The helical face of Csm2, a CRISPR system protein from Bacillota, poses a mixed chemical problem. Tyrosines and small aliphatic side chains lie among lysines, glutamates and an arginine, so a binder must cover nonpolar surface while accommodating the charges around it.

Target sequence: MDMKDAKKVVESLNTNKWGNIMLSTNQIRKFLAGVNGIHNRILAYQGAGKMEGDKLPQDIVDEIQYVKIKLIYQSGREKEVKSFMEKADIERIMDDIGDSKKKFIAFNRYIEAIVAYHKYKGGN

The starting minibinder, of 66 residues: SEEEEELDELVMDAFEKFIDVAYESGGSGSFEEVFEAFRKANPDYAKLNSKKFIEALKFVWELLQQ

Modelled complex:
């Protein structure tokens, strides 16, 4: 998943009858904070010498699953969050990360790109 | 239109370059400093100066500083 995939996700999001994107970044704020927080923990682990190459420590792998589970729970209550998860393929992509740092970094950049373009297209 | 699509693709490329510059800064400095560094390093994107483009970059900058 790359910048073109992120652009397509945003272009596929539901719009109201005035053409405004219905998903608000506020609806996924905890998810965004969770993903960014994991990235910062990876950087801290690297700086402390607590990582072996590309393999993520188990507590980070567990945190990735925890962030995913929280978004899944929210999607059962908020239809625009469910639509986002489906269109961005979040569950499959997050499952594909496993314990790979490289795959997590790619996922994080994909999320940042979605957020940037969502804001650019008039999203709140 | 094809012109709008071409602009939006250029914008996505610029987002990627901005994110790279923001990471290189270590999250330090003001948005204005990182934005100027981005423009200096990426002259092909210097003409992207619309309010919505700058606001989108600023939003991403704020996200990265959590």
């Amino acid at each position: 998943m790359d910048m073109k995939d992120a652009k397509k996700v945003v272009e596929s999001l539901n719009t109201n009858k005035w053409g405004n994107i219905m998903l608000s970044t506020n609806q996924i704020r905890k998810f965004l904070a969770g993903v960014n927080g994991i990235h910062n923990r990876i950087l801290a682990y690297q700086g402390a010498g607590k990582m072996e190459g590309d393999k993520l420590p188990q507590d980070i792998v567990d945190e990735i699953q925890y962030v995913k589970i929280k978004l899944i729970y929210q999607s059962g209550r908020e239809k625009e969050v469910k639509s986002f998860m489906e269109k961005a393929d979040i569950e499959r992509i997050m499952d594909d990360i496993g314990d790979s740092k490289k795959k997590f970094i790619a996922f994080n950049r994909y999320i940042e790109a979605i957020v940037a373009y969502h804001k650019y297209k008039g999203g709140n | 239109s094809e012109e709008e699509e071409e602009l939006d693709e250029l914008v996505m490329d610029a987002f990627e370059k901005f994110i790279d510059v923001a990471y290189e800064s270590g999250g330090s400095g003001s948005f204005e400093e990182v934005f100027e560094a981005f423009r200096k390093a990426n002259p092909d994107y210097a003409k992207l100066n619309s309010k919505k483009f700058i606001e989108a970059l600023k939003f991403v900058w704020e996200l990265l500083q959590q």

Every structure and binding outcome here is computed, with nothing measured. The minibinder meets Csm2 through helices 1 and 3 and serves as the initial working design.

## Design 1

Binder leucine 7 goes to glutamate and phenylalanine 53 to arginine, and predicted affinity decreases sharply. Phe53 rests against target Tyr120, which Leu7 grazes, whereas the variant cannot be placed reliably. Charges probably suit this aromatic neighborhood poorly.

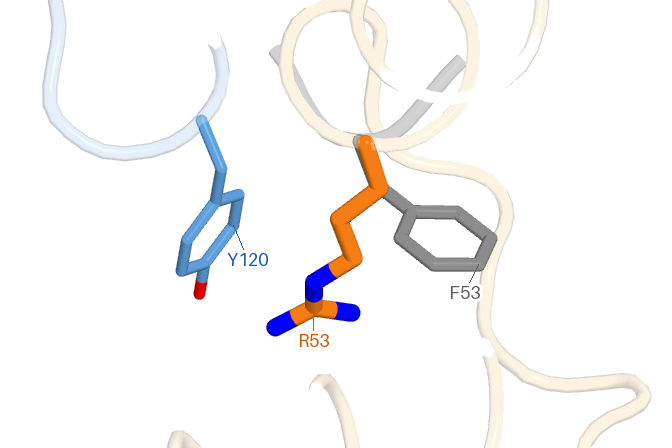
Phenylalanine 53 to arginine beside Tyr120, with the old side chain gray, the new one orange and the target blue. Only one of the repeated predictions is pictured each time, with dashes for its possible hydrogen bonds; the description keeps to bonds found in a majority of the models.

## Design 2

Leucine 7 to tryptophan with lysine 52 to aspartate greatly decreases predicted affinity. No dependable complex emerges. Binder Lys52 originally lies against target Tyr120, a contact aspartate may be too short to make, though tryptophan's bulk could also be responsible.

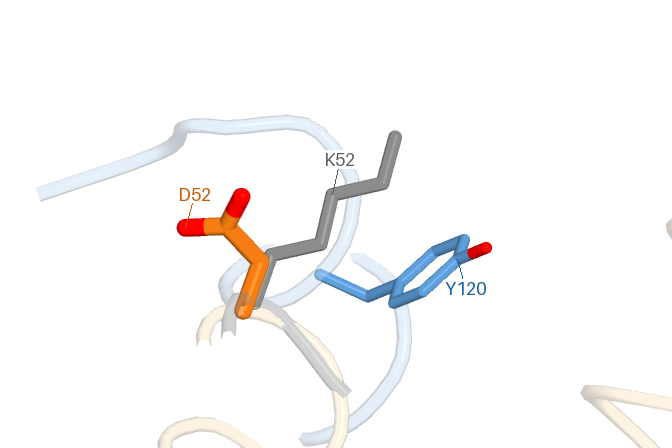
Lysine 52 to aspartate near target Tyr120, overlaid on the earlier pose.

## Design 3

With glutamate 16 to phenylalanine and alanine 56 to tyrosine, predicted affinity decreases steeply. The original residues touch target Met3 and the Lys119/Tyr120 pair, respectively. The variant's placement is uncertain, perhaps because a ring cannot fit where alanine sits.

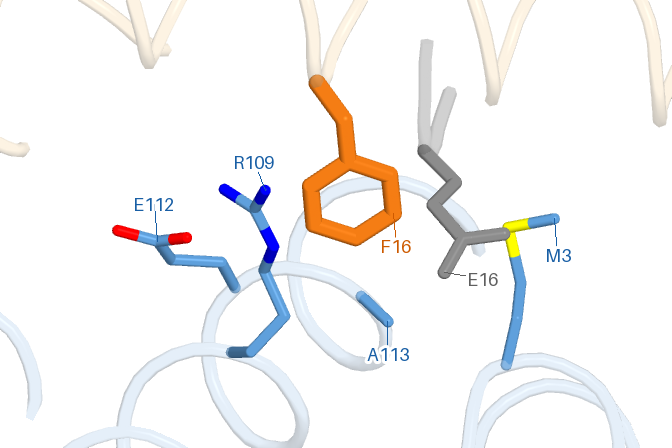
Glutamate 16 to phenylalanine near target Met3 and Arg109.

## Design 4

Aspartate 8 to glutamate and tyrosine 23 to tryptophan leave predicted affinity about level. Glu8 keeps the bonds to target Tyr117 and Lys121 and also pairs with Lys7. Trp23 spreads onto target Asn36, Asn40 and Leu43 but loses the hydrogen bond to Asn108. Neither mutation is kept.

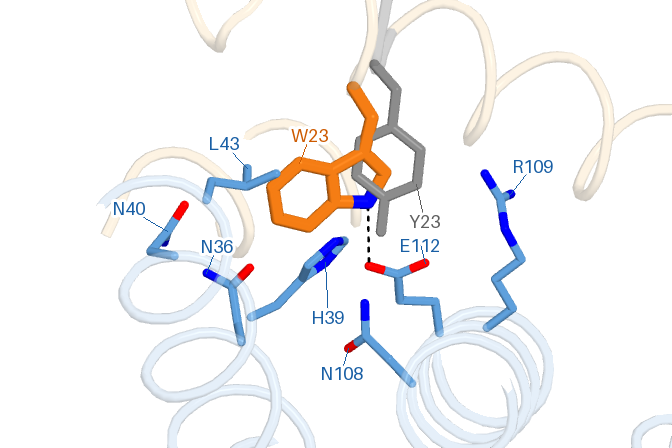
Tyrosine 23 to tryptophan among target His39, Asn108 and Glu112.

## Design 5

Phenylalanine 59 to valine with leucine 64 to asparagine increases predicted affinity. On helix 3, Val59 keeps target Lys119 while giving up Thr25 and Val115. Asn64 replaces nonpolar contact with a hydrogen bond to target Glu112, which loses its bond to binder Tyr23.

Binder Ile19, Tyr23 and Ala56 gain contacts with target Ala113, Arg109 and Ala116, respectively. Less bulk may let the helices settle closer, although neither mutation can be credited alone. This becomes the working design.

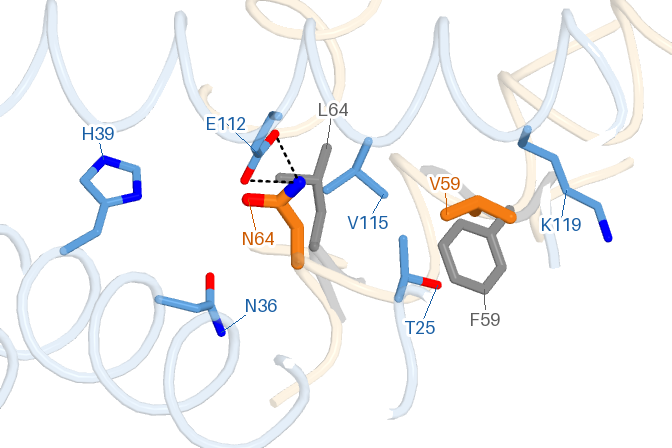
Phenylalanine 59 to valine and leucine 64 to asparagine, with target Glu112, Val115 and Lys119.

## Design 6

Trimming valine 59 and leucine 63 to alanine brings a large decrease in predicted affinity. Ala59 still reaches target Lys119. Ala63 retains the backbone hydrogen bond to target Asn36 but loses Leu32 and Val115, plausibly leaving that hydrophobic patch underfilled.

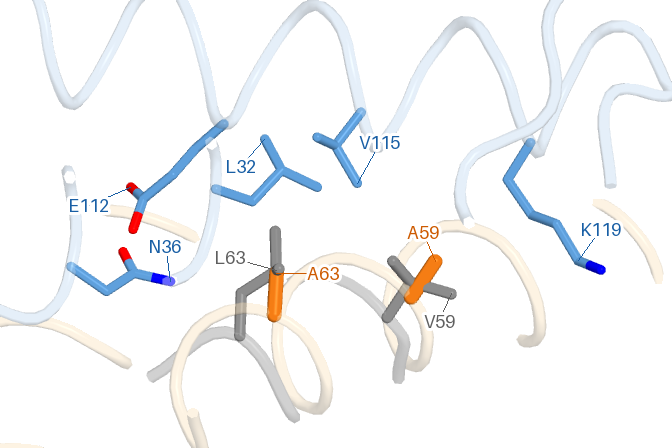
Valine 59 and leucine 63 to alanine, near target Leu32, Val115 and Lys119.

## Design 7

Glutamate 16 goes to valine and isoleucine 19 to tyrosine, and predicted affinity decreases markedly. Val16 cannot keep the working design's salt bridge to target Arg109. Tyr19 bonds to target Asn108 while binder Tyr23 loses that bond, suggesting that the rings compete.

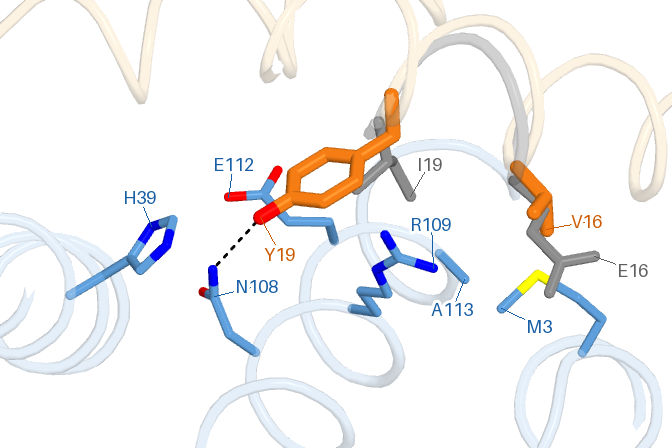
Isoleucine 19 to tyrosine and glutamate 16 to valine, near target Met3, Asn108 and Arg109.

## Design 8

After glutamate 16 to alanine and glutamine 66 to valine, predicted affinity is essentially unchanged. Ala16 still touches target Met3, and residue 66 stays peripheral. The lost bridge from position 16 to target Arg109 therefore looks dispensable. The working design stands.

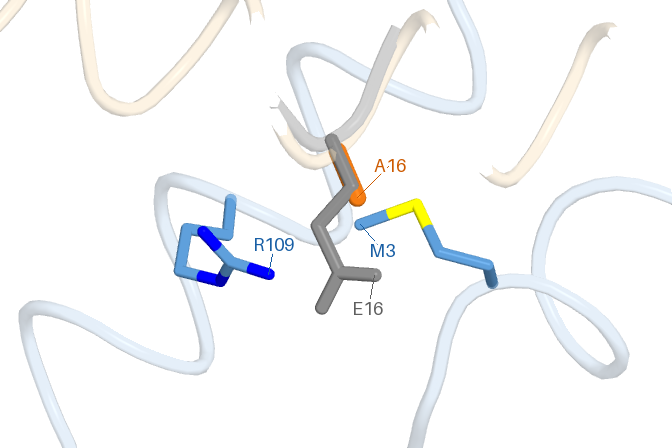
Glutamate 16 to alanine beside target Met3 and Arg109.

## Design 9

Alanine 56 to glycine plus valine 60 to leucine strongly decreases predicted affinity. Both positions leave target Ala116 as the binder shifts, putting Leu60 against target Ile69, Lys70 and Tyr73. Glycine may weaken helix 3, and leucine may overfill the original site.

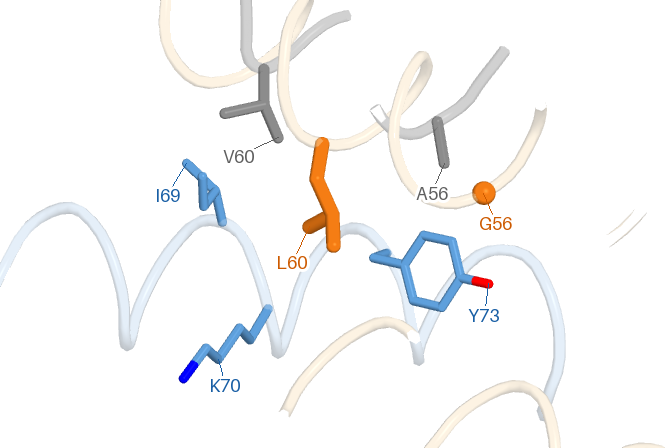
Alanine 56 to glycine and valine 60 to leucine near target Ile69, Lys70 and Tyr73, with the old binder overlaid on the new pose.

## Design 10

Glutamate 16 to lysine comes with phenylalanine 53 to leucine, and predicted affinity decreases substantially. Their respective contacts with target Met3 and Tyr120 persist. However, a positive charge replaces a partner of target Arg109, and leucine may cover Tyr120 less well than a ring.

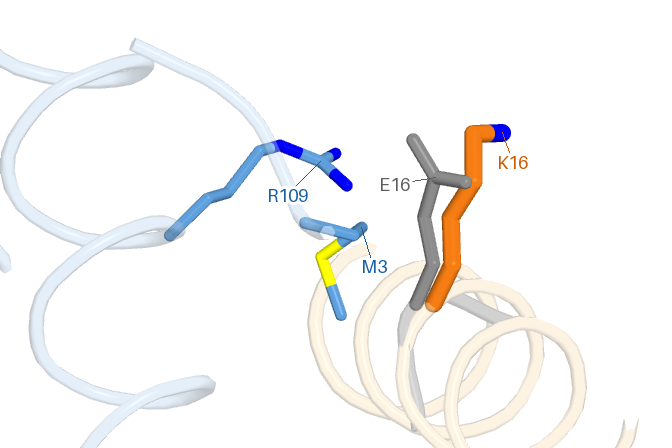
Glutamate 16 to lysine near target Met3 and Arg109.

## Design 11

Glutamate 55 to tyrosine and leucine 63 to arginine make little difference to predicted affinity. Position 55 still only brushes target Lys119. Arg63 trades target Leu32 and Val115 for a possibly compensating salt bridge with Glu112, which loses its bond to binder Asn64. Neither mutation carries forward.

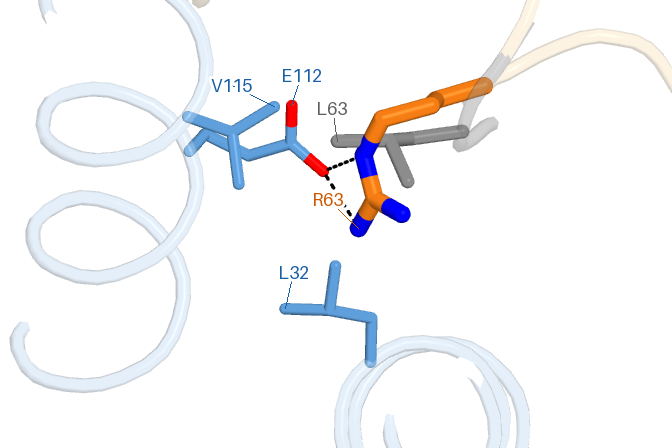
Leucine 63 to arginine among target Leu32, Glu112 and Val115.

## Design 12

With aspartate 20 to glutamine and alanine 56 to arginine, predicted affinity decreases heavily. Position 20 loses its salt bridge to target Arg109, and the binder relocates. Arg56, probably too large for alanine's niche, ends up against target Tyr73 and the similarly charged Arg77.

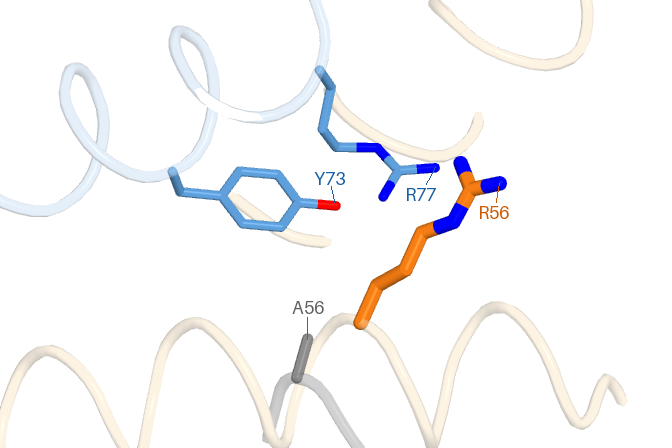
Alanine 56 to arginine near target Tyr73 and Arg77, with the old binder overlaid on the new pose.

## Design 13

Aspartate 20 to arginine and lysine 52 to methionine decrease predicted affinity sharply. Met52 preserves contact with target Tyr120. Repulsion seems the likelier cause: Arg20 sits against target Arg109, which also loses its contacts with binder Glu16 and Tyr23.

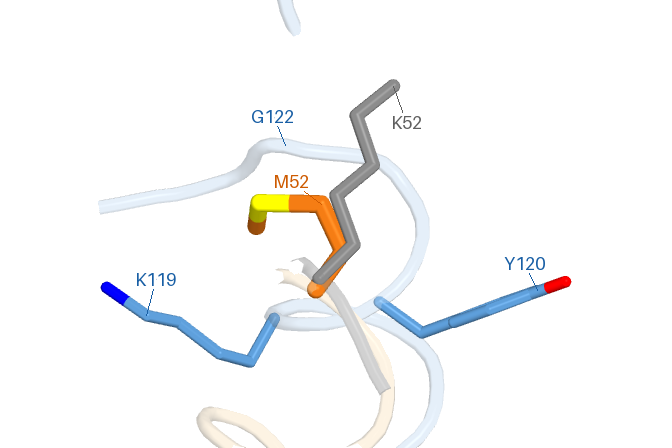
Lysine 52 to methionine beside target Lys119 and Tyr120.

## Design 14

Aspartate 20 goes to glutamate and valine 60 to leucine, giving a large decrease in predicted affinity. Glu20 keeps its charge but finds no lasting partner, and Leu60 lands on target Ile69 and Tyr73. Both designs containing Leu60 shift this way, which suggests crowding at the original site.

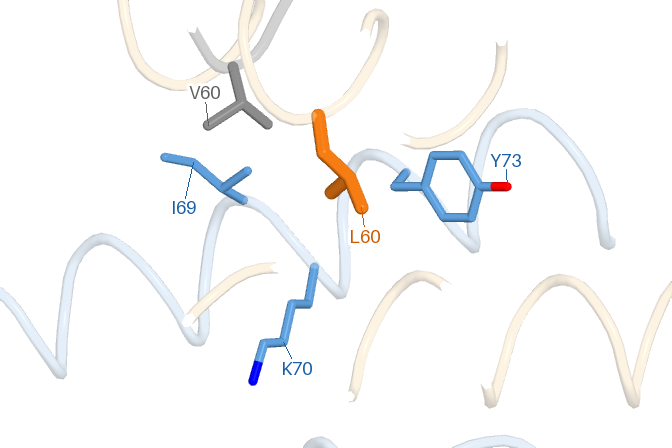
Valine 60 to leucine near target Ile69 and Tyr73, with the old binder overlaid on the new pose.

## Design 15

Lysine 40 to arginine with glutamate 55 to aspartate holds predicted affinity roughly steady. Both preserve charge. Binder position 40, on helix 2, stays off the interface, while position 55 still skims target Lys119. The working design is retained.

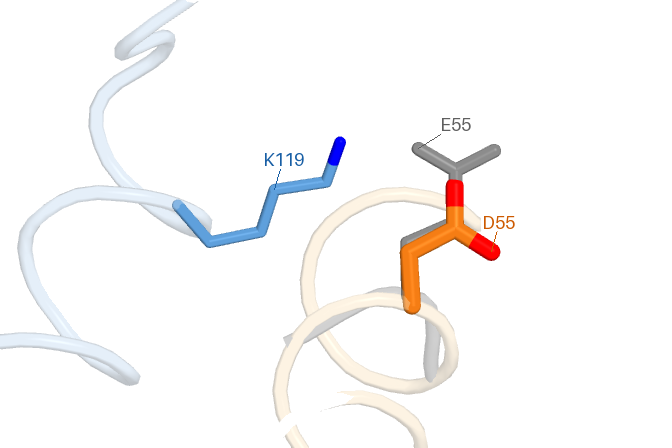
Glutamate 55 to aspartate beside target Lys119.

## Design 16

Following methionine 12 to glutamine and glutamine 66 to phenylalanine, predicted affinity decreases greatly. The contacts do not explain this: Gln12 keeps target Met3, Lys7 and Tyr117, and Phe66 leans on target Asn40. Burying a polar amide in methionine's place is one possible cost.

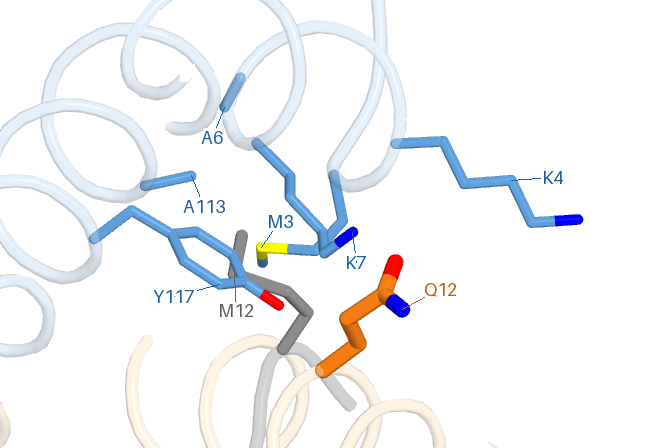
Methionine 12 to glutamine among target Met3, Lys7 and Tyr117.

## Design 17

Alanine 56 to phenylalanine and glutamine 66 to aspartate steeply decrease predicted affinity. No arrangement is modelled with confidence. Gln66 is marginal, whereas Ala56 nestles among target Ala116, Lys119 and Tyr120, so added bulk there is the likelier problem.

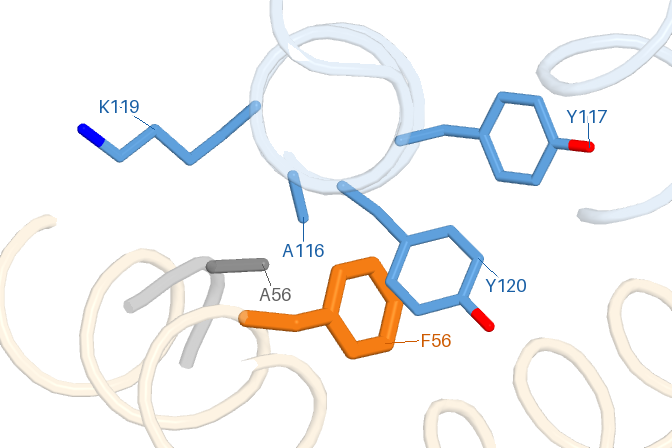
Alanine 56 to phenylalanine among target Ala116, Lys119 and Tyr120.

## Design 18

Phenylalanine 15 to tyrosine with leucine 63 to threonine causes a severe decrease in predicted affinity. The binder has no well-defined position. Phe15 normally covers target Ala116, Tyr117 and Tyr120, where a hydroxyl may not fit, and threonine may cover target Leu32 and Val115 less well than leucine.

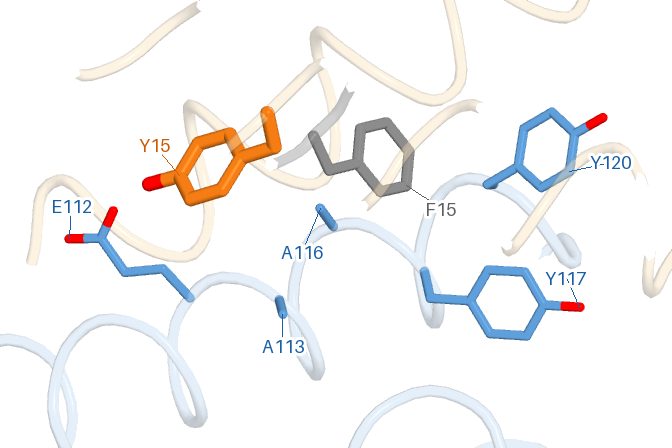
Phenylalanine 15 to tyrosine near target Ala116, Tyr117 and Tyr120, overlaid on the earlier pose.

## Design 19

Aspartate 8 goes to glutamate and asparagine 64 to isoleucine, and predicted affinity increases. Glu8 keeps target Tyr117 and Lys121, though it loses a hydrogen bond to Tyr120 and approaches the negative Glu11. Ile64 lies against target Glu112 instead of bonding to it, and binder Tyr23 gains hydrogen bonds to target Glu112 and His39.

Isoleucine may free the carboxylate for Tyr23. Glu8 brings no net gain in design 4, but it has a different companion there, so the credit remains shared. Both mutations are kept.

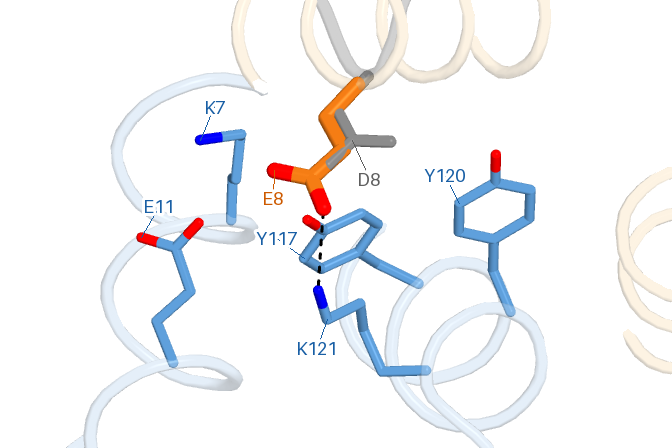
Aspartate 8 to glutamate among target Glu11, Tyr117, Tyr120 and Lys121.

## What the predictions favor

Design 19 is the best overall, differing from the start by Glu8, Val59 and Ile64.

Its sequence: SEEEEELEELVMDAFEKFIDVAYESGGSGSFEEVFEAFRKANPDYAKLNSKKFIEALKVVWELIQQ

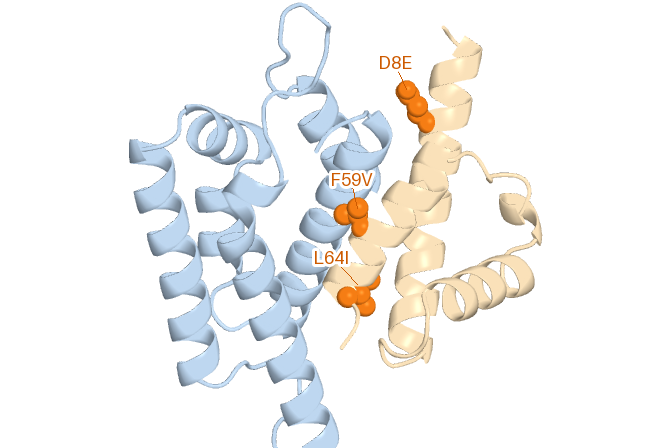
The final complex, with the target pale blue, the binder pale orange and the changed side chains as orange spheres.

The predictions favor a nonpolar center, with binder Val11, Met12, Phe15 and Phe53 around target Tyr117 and Tyr120, and binder Ile19 further along helix 1. Polar anchors flank it: an acid at position 8 for target Lys121, aspartate at 20 for target Arg109, and a hydrogen-bonding aromatic at 23 near target His39 and Glu112.

On helix 3, they favor compact side chains, namely alanine at 56 and valines at 59 and 60. Position 63 accepts long leucine or arginine, and isoleucine at 64 does well alongside Glu8. Binder positions 40 and 55 appear tolerant, and 16 accepts alanine.

Because the mutations come in pairs, individual blame is inferred. Still, the predictions argue against enlarging 56 or 60, shortening 63, adding polarity to the nonpolar center, or placing positive charge at 16 or 20 beside target Arg109.